The target was a bacterial DUF4143 domain-containing protein.

Target sequence: MDLPPNQSPFLWEPIKTGKSNKQQLTTEKGEWFGKAFEYFILMEILAYNSYNEVDFDINFWRTKSGLEVDFILDGGEVAIETKGSPQVHKRDLLPLNAFIEEYSPQNTIVVCNEREERVYQNIRILLWRKFLRDLWQGKIIR

Starting minibinder: MDAEDMFVFILVLAALKKYVRETGENQSLRRRKDGTFVIKFSDGSERTYSKEEAKKLAEELLQ

Folding the sequences together gives this model.
């Protein structure tokens, strides 16, 4: 049985060797953290769906211009972007705005590290702990 | 869903993201209660895969 014991190399960002400088290494670690944060949220969504024994769909959305939304759920009615940073900027919302314009989802969320929940142009910007609480209470995915 | 099922789902999703980035074709991934995977393609067609079939497909796509 040759089950993969670890995540694929696609899920990891190896430390570059040789001529890297401190700024490059810091940037690479930030990108690695962002991937880990994304998969942490994904694992929680999968656990919720598994516990409730519900069929579920997860889509990945990408435009030709490179805009991406991490998770499209509930047949397109829930769109979730993850940002493992303490501040979400308007530019971080461009992919969700593009998705909203085309598909008009009912629930659009950025899961992040900002302490205060807020709403910007119908996008809920939630601390990850608040998102997880809402998720497990059945308020995100029914 | 046990830990193996979660790893397979994550692997398959990673493979589909790579495929979407390389081809520009959108796809969705759904896992059914019986443990099978359903991939919906851009033309609206669906294909159902067992866990082992989905894992094999993902491994091929990630190479």
């Amino acid at each position: 049985m040759d089950l993969p014991p670890n995540q694929s190399p696609f899920l990891w960002e190896p430390i570059k060797t040789g001529k890297s400088n401190k700024q490059q290494l810091t940037t690479e670690k930030g990108e690695w953290f962002g991937k880990a944060f994304e998969y942490f949220i994904l694992m929680e969504i999968l656990a919720y769906n598994s516990y409730n024994e519900v069929d579920f769909d997860i889509n990945f959305w990408r435009t030709k211009s490179g805009l991406e939304v991490d998770f499209i759920l509930d047949g397109g009615e829930v769109a979730i972007e993850t940002k493992g940073s303490p501040q979400v900027h308007k530019r971080d919302l461009l992919p969700l705005n593009a998705f909203i314009e085309e598909y008009s989802p009912q629930n659009t969320i950025v899961v992040c590290n900002e302490r205060e929940e807020r709403v910007y142009q119908n996008i809920r910007i939630l601390l990850w702990r608040k998102f997880l609480r809402d998720l497990w209470q059945g308020k995100i995915i029914r | 869903m046990d830990a193996e099922d979660m790893f397979v789902f994550i692997l398959v999703l990673a493979a589909l993201k790579k495929y979407v980035r390389e081809t520009g074709e959108n796809q969705s991934l759904r896992r059914r209660k019986d443990g099978t995977f359903v991939i919906k393609f851009s033309d609206g067609s669906e294909r159902t895969y067992s866990k082992e079939e989905a894992k094999k497909l993902a491994e091929e796509l990630l190479q």

Nothing here was measured: every structure and every effect on binding was computed.

We begin with L29M, in the binder's first strand, which was predicted to preserve the affinity of the starting design. Neither version settled into a reliable pose, so there were no contacts to compare. The starting design remained the template, the best design so far and the one that received the next mutations.

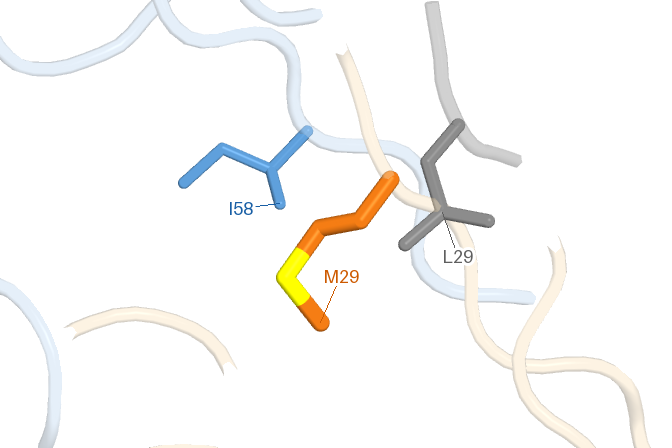
L29M near the target's Ile58, with the old side chain in gray, the new one in orange and target residues in blue. Throughout, dashed lines are the polar contacts of just the one model drawn; the discussion ignores those that don't recur across predictions.

With E4D in the first helix and R32W in the first strand, modelled binding moved neither up nor down. Shortening an acid and trading a positive charge for a large ring still left the binder's placement uncertain, and the template stayed.

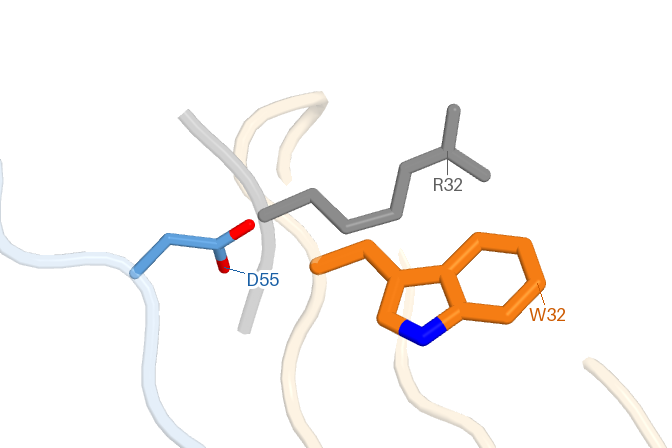
R32W with the target's Asp55.

Combining M6R and A14M in the helix with L29M and R31H in the strand appeared to impair predicted binding. With no dependable pose, contacts could not explain the decline. The set was dropped.

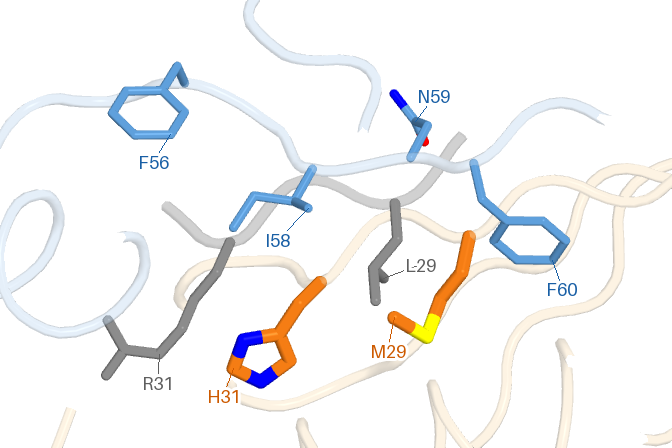
L29M and R31H with the target's Phe56, Ile58, Asn59 and Phe60.

For the variant with S28K, R32K and K33Q, in the first strand and the loop after it, computed affinity held steady. Rearranging these polar side chains produced no convincing interface, and nothing was kept.

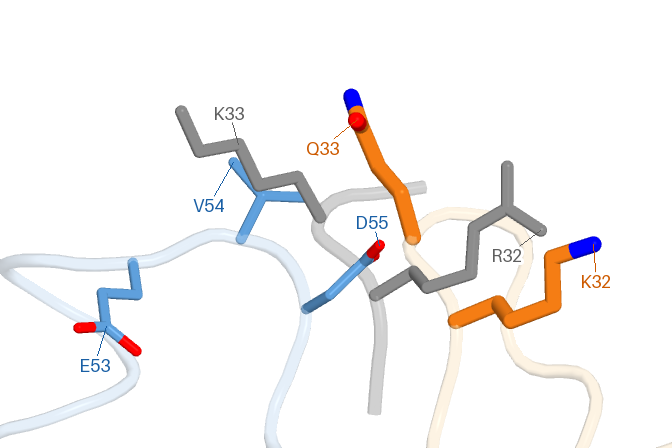
R32K and K33Q with the target's Glu53, Val54 and Asp55.

M1A, A14R, K17R and R30D together were predicted to reduce affinity. They added positive charge to the helix and reversed a charge on the strand, but the pose remained unresolved, and so did the cause. We were still on the starting design.

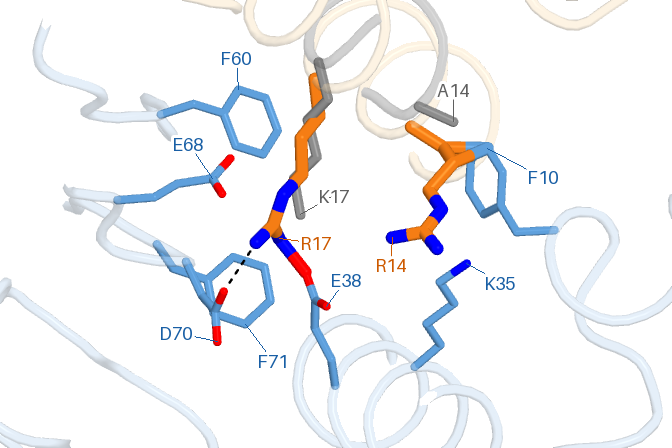
A14R and K17R with target residues including Glu38, Phe60, Glu68 and Asp70.

After M6R, F7R, I10V and L13F, all in the first helix, modelled binding moved upward, and a credible pose emerged. The binder's Phe13 lay against the target's Ile58, Asn59, Phe60 and Phe71, a largely hydrophobic strand surface well suited to an aromatic ring. Binder Val10 met the target's helical Tyr39 and Leu42, and binder Arg6 rested on the target's Met43, as arginine's long hydrocarbon stem allows. The binder's Arg7 found no lasting partner. No mutation could take sole credit, and all four entered the template.

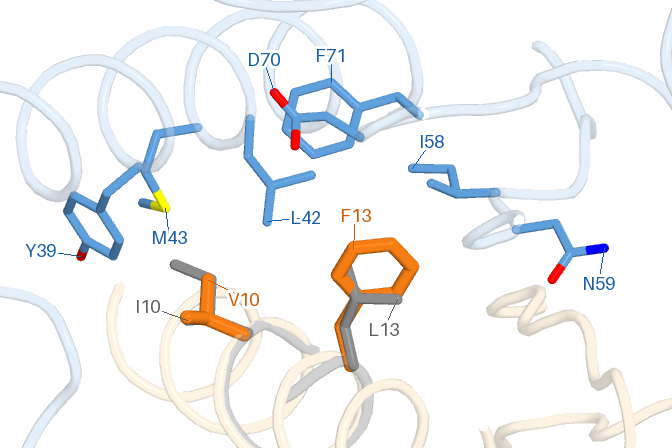
I10V and L13F with target residues including Tyr39, Leu42, Ile58 and Phe71.

The helix pair F9L and V10I appeared to weaken predicted binding. The binder's Phe9 had spanned the target's Leu46 and Ile58, whereas leucine reached only Leu46. Isoleucine at position 10 kept the target's Tyr39 and Leu42 and added Met43, but the pose shifted. Perhaps the lost ring or the extra bulk spoiled the fit. Neither mutation was retained.

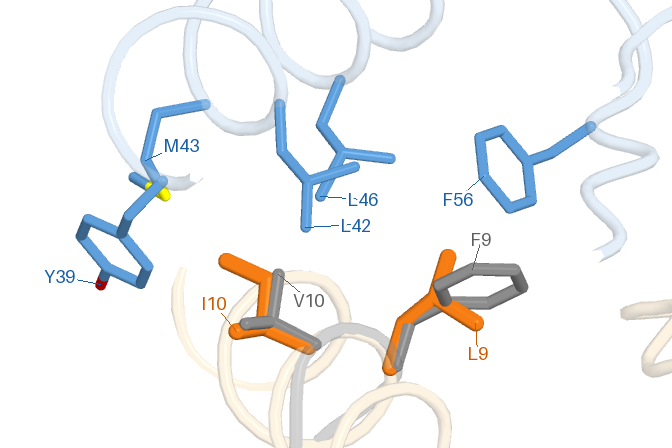
F9L and V10I with target residues including Tyr39, Leu42, Met43 and Leu46, the old binder laid onto the new pose.

For the F9Y, A14M, Q27F and R30K variant, computed affinity improved. On the binder's helix, Tyr9 kept the old ring's contacts, and Met14 reached the target's Glu38 where alanine had made no stable contact. On its strand, Phe27 packed against the target's Phe60, which glutamine had only grazed, and Lys30 formed a salt bridge with the target's Asp55, where arginine had leaned on Asp57. The binder's Arg6, Val10 and Phe13 also gained the target's Ala47, Met43 and Leu42, respectively. Fuller packing and a matched charge plausibly both helped, and this became the template.

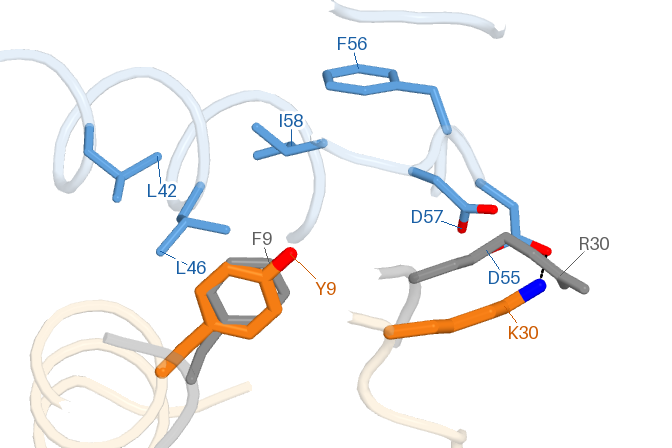
F9Y and R30K with target residues including Leu46, Asp55, Asp57 and Ile58.

R31H and E46V, in the first and third strands, were predicted to enhance affinity. The binder's His31 merely brushed the target's Asp55, where arginine had no regular contact, and position 46 had no steady partner before or after. Binder Met14 picked up the target's Phe71, so the benefit may have been indirect. Both mutations went forward.

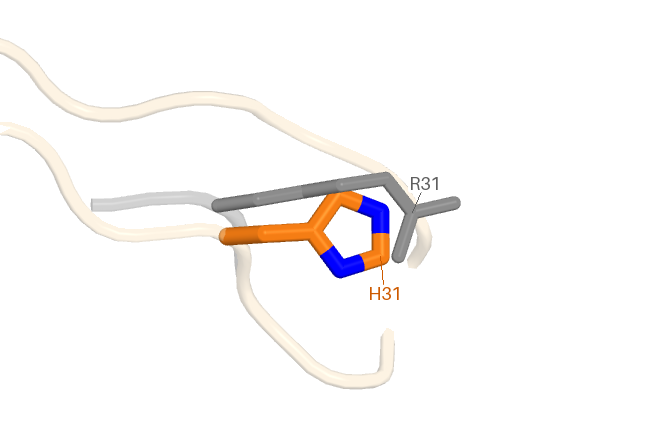
R31H, with no target residue close enough to be drawn.

With Y9L, F13I, V20D and R21T along the helix, modelled binding moved sharply downward, and the pose was no longer reliable. Two binder rings had been removed from the hydrophobic patch around the target's Leu42, Leu46 and Ile58. An acid had replaced the valine against the target's Phe60 and Arg62. And the binder had given up Arg21, which bridged to the target's Glu68 despite lying near the like charge of Arg62. Any of these could have mattered, and the template stood.

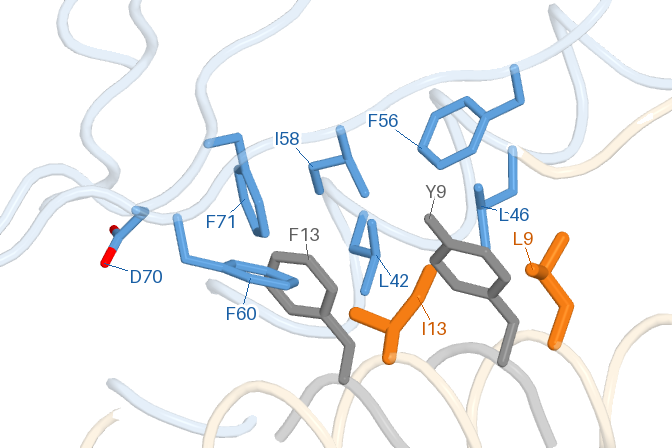
Y9L and F13I with target residues including Leu42, Leu46, Ile58 and Phe71.

V10M, R21W, N26W and F27N appeared to impair predicted binding severely, leaving no trustworthy pose. In the template, the binder's compact Val10 fitted against the target's helix, and its Arg21 paired with the target's Glu68. Binder loop residue Asn26 hydrogen-bonded to the backbone of the target's Arg62, while binder Phe27 covered the target's Phe60 and made a backbone hydrogen bond to Asn59. Swapping polar partners for bulky rings, and a ring for a polar group, probably disturbed several of these. The variant was discarded.

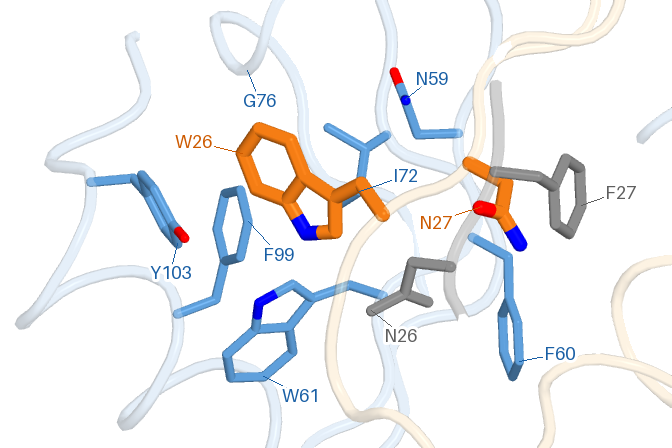
N26W and F27N with target residues including Asn59, Phe60 and Trp61, the variant laid onto the earlier design's pose.

For the M1W, R6Y, K17M and V20D variant, computed affinity declined. The binder's Lys17 had formed salt bridges with the target's Glu38 and Asp70; neutral methionine kept only the packing on Phe60. At the binder's N-terminus, Trp1 still touched the target's Leu46 but lost a backbone hydrogen bond to Ser50. Binder Tyr6 bonded to that serine instead, while giving up the target's Met43 and Ala47. The pose shifted, and binder Tyr9 and Met14 lost packing. New salt bridges, from binder Asp20 to target Arg62 and binder Lys30 to target Asp57, apparently could not compensate. The template was unchanged.

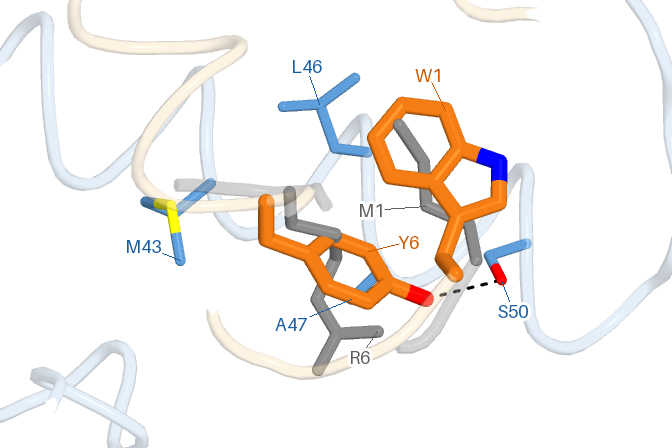
M1W and R6Y with the target's Met43, Leu46, Ala47 and Ser50.

L29M, tried alone on the current template, was predicted to enhance affinity. Leucine and methionine made the same backbone hydrogen bond to the target's Ile58. The difference lay next door, where the binder's Ser28 gained a hydrogen bond and packing with the target's Asp57, and its Lys30 a salt bridge to the same acid. Methionine may have let the strand settle better. So a mutation that was neutral without a defined pose helped once there was one, and it was kept.

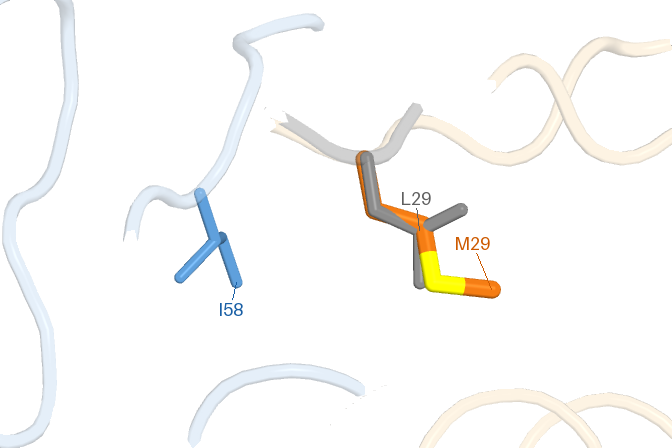
L29M with the target's Ile58.

After F13W, N26Y, F27V and K40Y, modelled binding fell steeply and the pose became uncertain. Tryptophan may have been too large for the site that binder Phe13 filled between the target's helix and strands. But the binder also lost its Phe27 ring against the target's Phe60, its lightly touching Asn26, and the salt bridge from Lys40, on its second strand, to the target's Asp57. The causes could not be separated, and none of this was adopted.

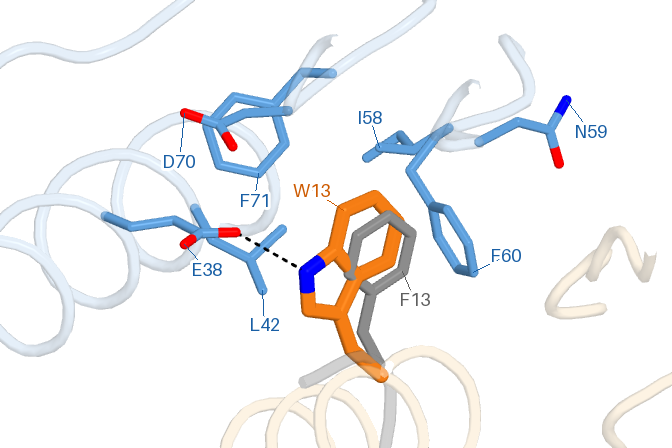
F13W with target residues including Leu42, Ile58, Phe60 and Phe71.

R7V and M14R appeared to impair predicted binding. The binder's Arg7 had by now come to rest on the target's Met43, which the shorter valine hardly reached. Binder Met14 had packed against the target's Glu38, Leu42 and Phe71; arginine met Tyr39 instead, suggesting that a charge suited this partly hydrophobic spot poorly. The pose shifted, and although the binder's Lys33 gained a salt bridge to the target's Glu53, its Lys40 lost the one to Asp57. The template held.

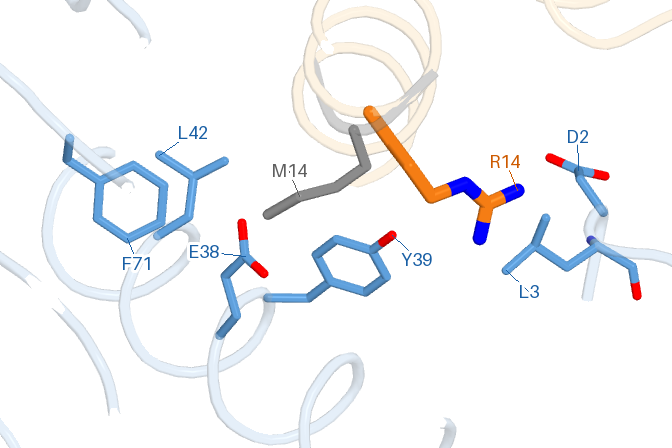
M14R with target residues including Glu38, Tyr39, Leu42 and Phe71.

For the A3L, V20A and S50T variant, computed affinity improved. The binder's Leu3 just reached the target's Met43, which alanine had not, and loop position 50 still had no steady contact. Binder Ala20 kept valine's contact with the target's Phe60 but released Arg62. The smaller side chain may have made room for its neighbors: binder Arg21 and Asn26 now packed on the target's Glu68 and Arg62, respectively, and binder Phe27 paired backbone to backbone with the target's Phe60. Binder Lys17 lost some packing on the target's Asp70. All three mutations joined the template.

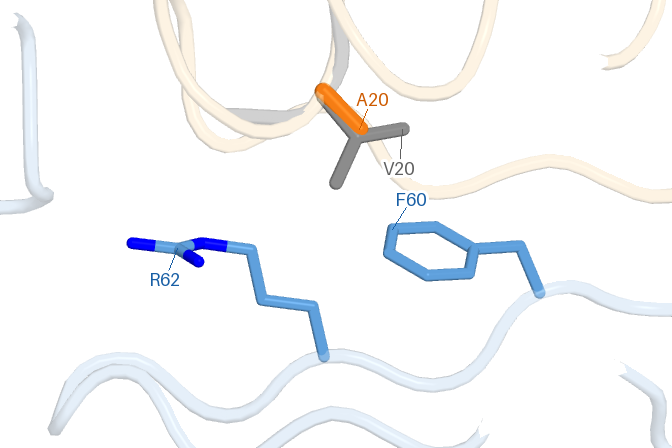
V20A with the target's Phe60 and Arg62.

R6N, R7T, N26D and F27L were predicted to reduce affinity greatly. The shorter side chains at binder positions 6 and 7 lost the target's Met43, with Asn6 only skimming Leu46, Ala47 and Ser50. Binder Asp26 left the target's Arg62 for Lys64, and binder Leu27 scarcely met the target's Phe60 and lost the backbone pairing. The pose shifted, and new hydrogen bonds to the target backbone at Ile58 and Asp70 seemingly could not offset loosening at both ends of the interface. These mutations were left behind.

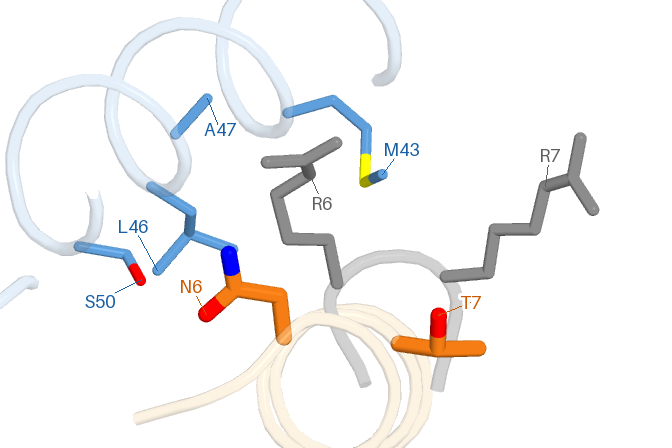
R6N and R7T with the target's Met43, Leu46, Ala47 and Ser50.

The best design overall was therefore the template completed by A3L, V20A and S50T. It had a confidently modelled interface and was predicted to bind far better than the start.

Final sequence: MDLEDRRVYVLVFMALKKYARETGENFSMKHRKDGTFVIKFSDGSVRTYTKEEAKKLAEELLQ

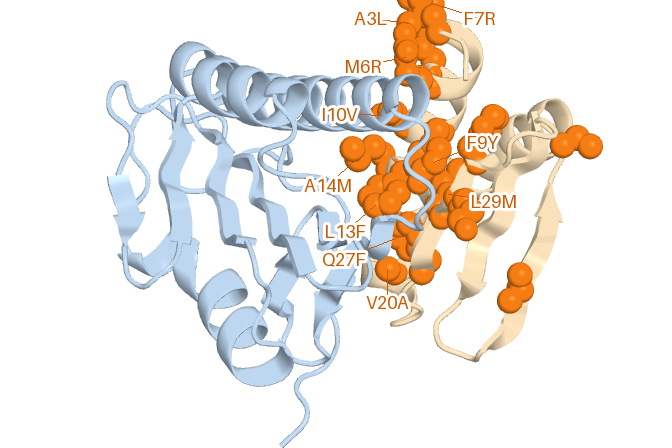
The final complex, with the target in pale blue, the binder in pale orange and side chains that differ from the start as orange spheres.

So what does this target want? The predictions favored a binder helix with a hydrophobic center: Phe13 against the target's Leu42, Ile58, Phe60 and Phe71, a ring at position 9 on Leu46, a compact Val10 by Tyr39, and Met14 by Phe71. Around that center they favored long side chains at binder positions 6 and 7 over the target's Met43, and a small one at 20.

They also favored a binder strand paired with the target's backbone at Ile58 and Phe60, carrying Phe27 and Met29 and preceded by Asn26. The target's acids were met by polar and positive binder groups: Lys17 for Glu38 and Asp70, Arg21 for Glu68, Lys30 for Asp55, and Ser28 and Lys40 for Asp57.

The predictions argued against resizing the binder's Phe13, removing its rings at 9 or 27, replacing Asn26, putting arginine at 14, or stripping those positive charges. Each of those changes was tried only alongside others, so these cautions remain inferences.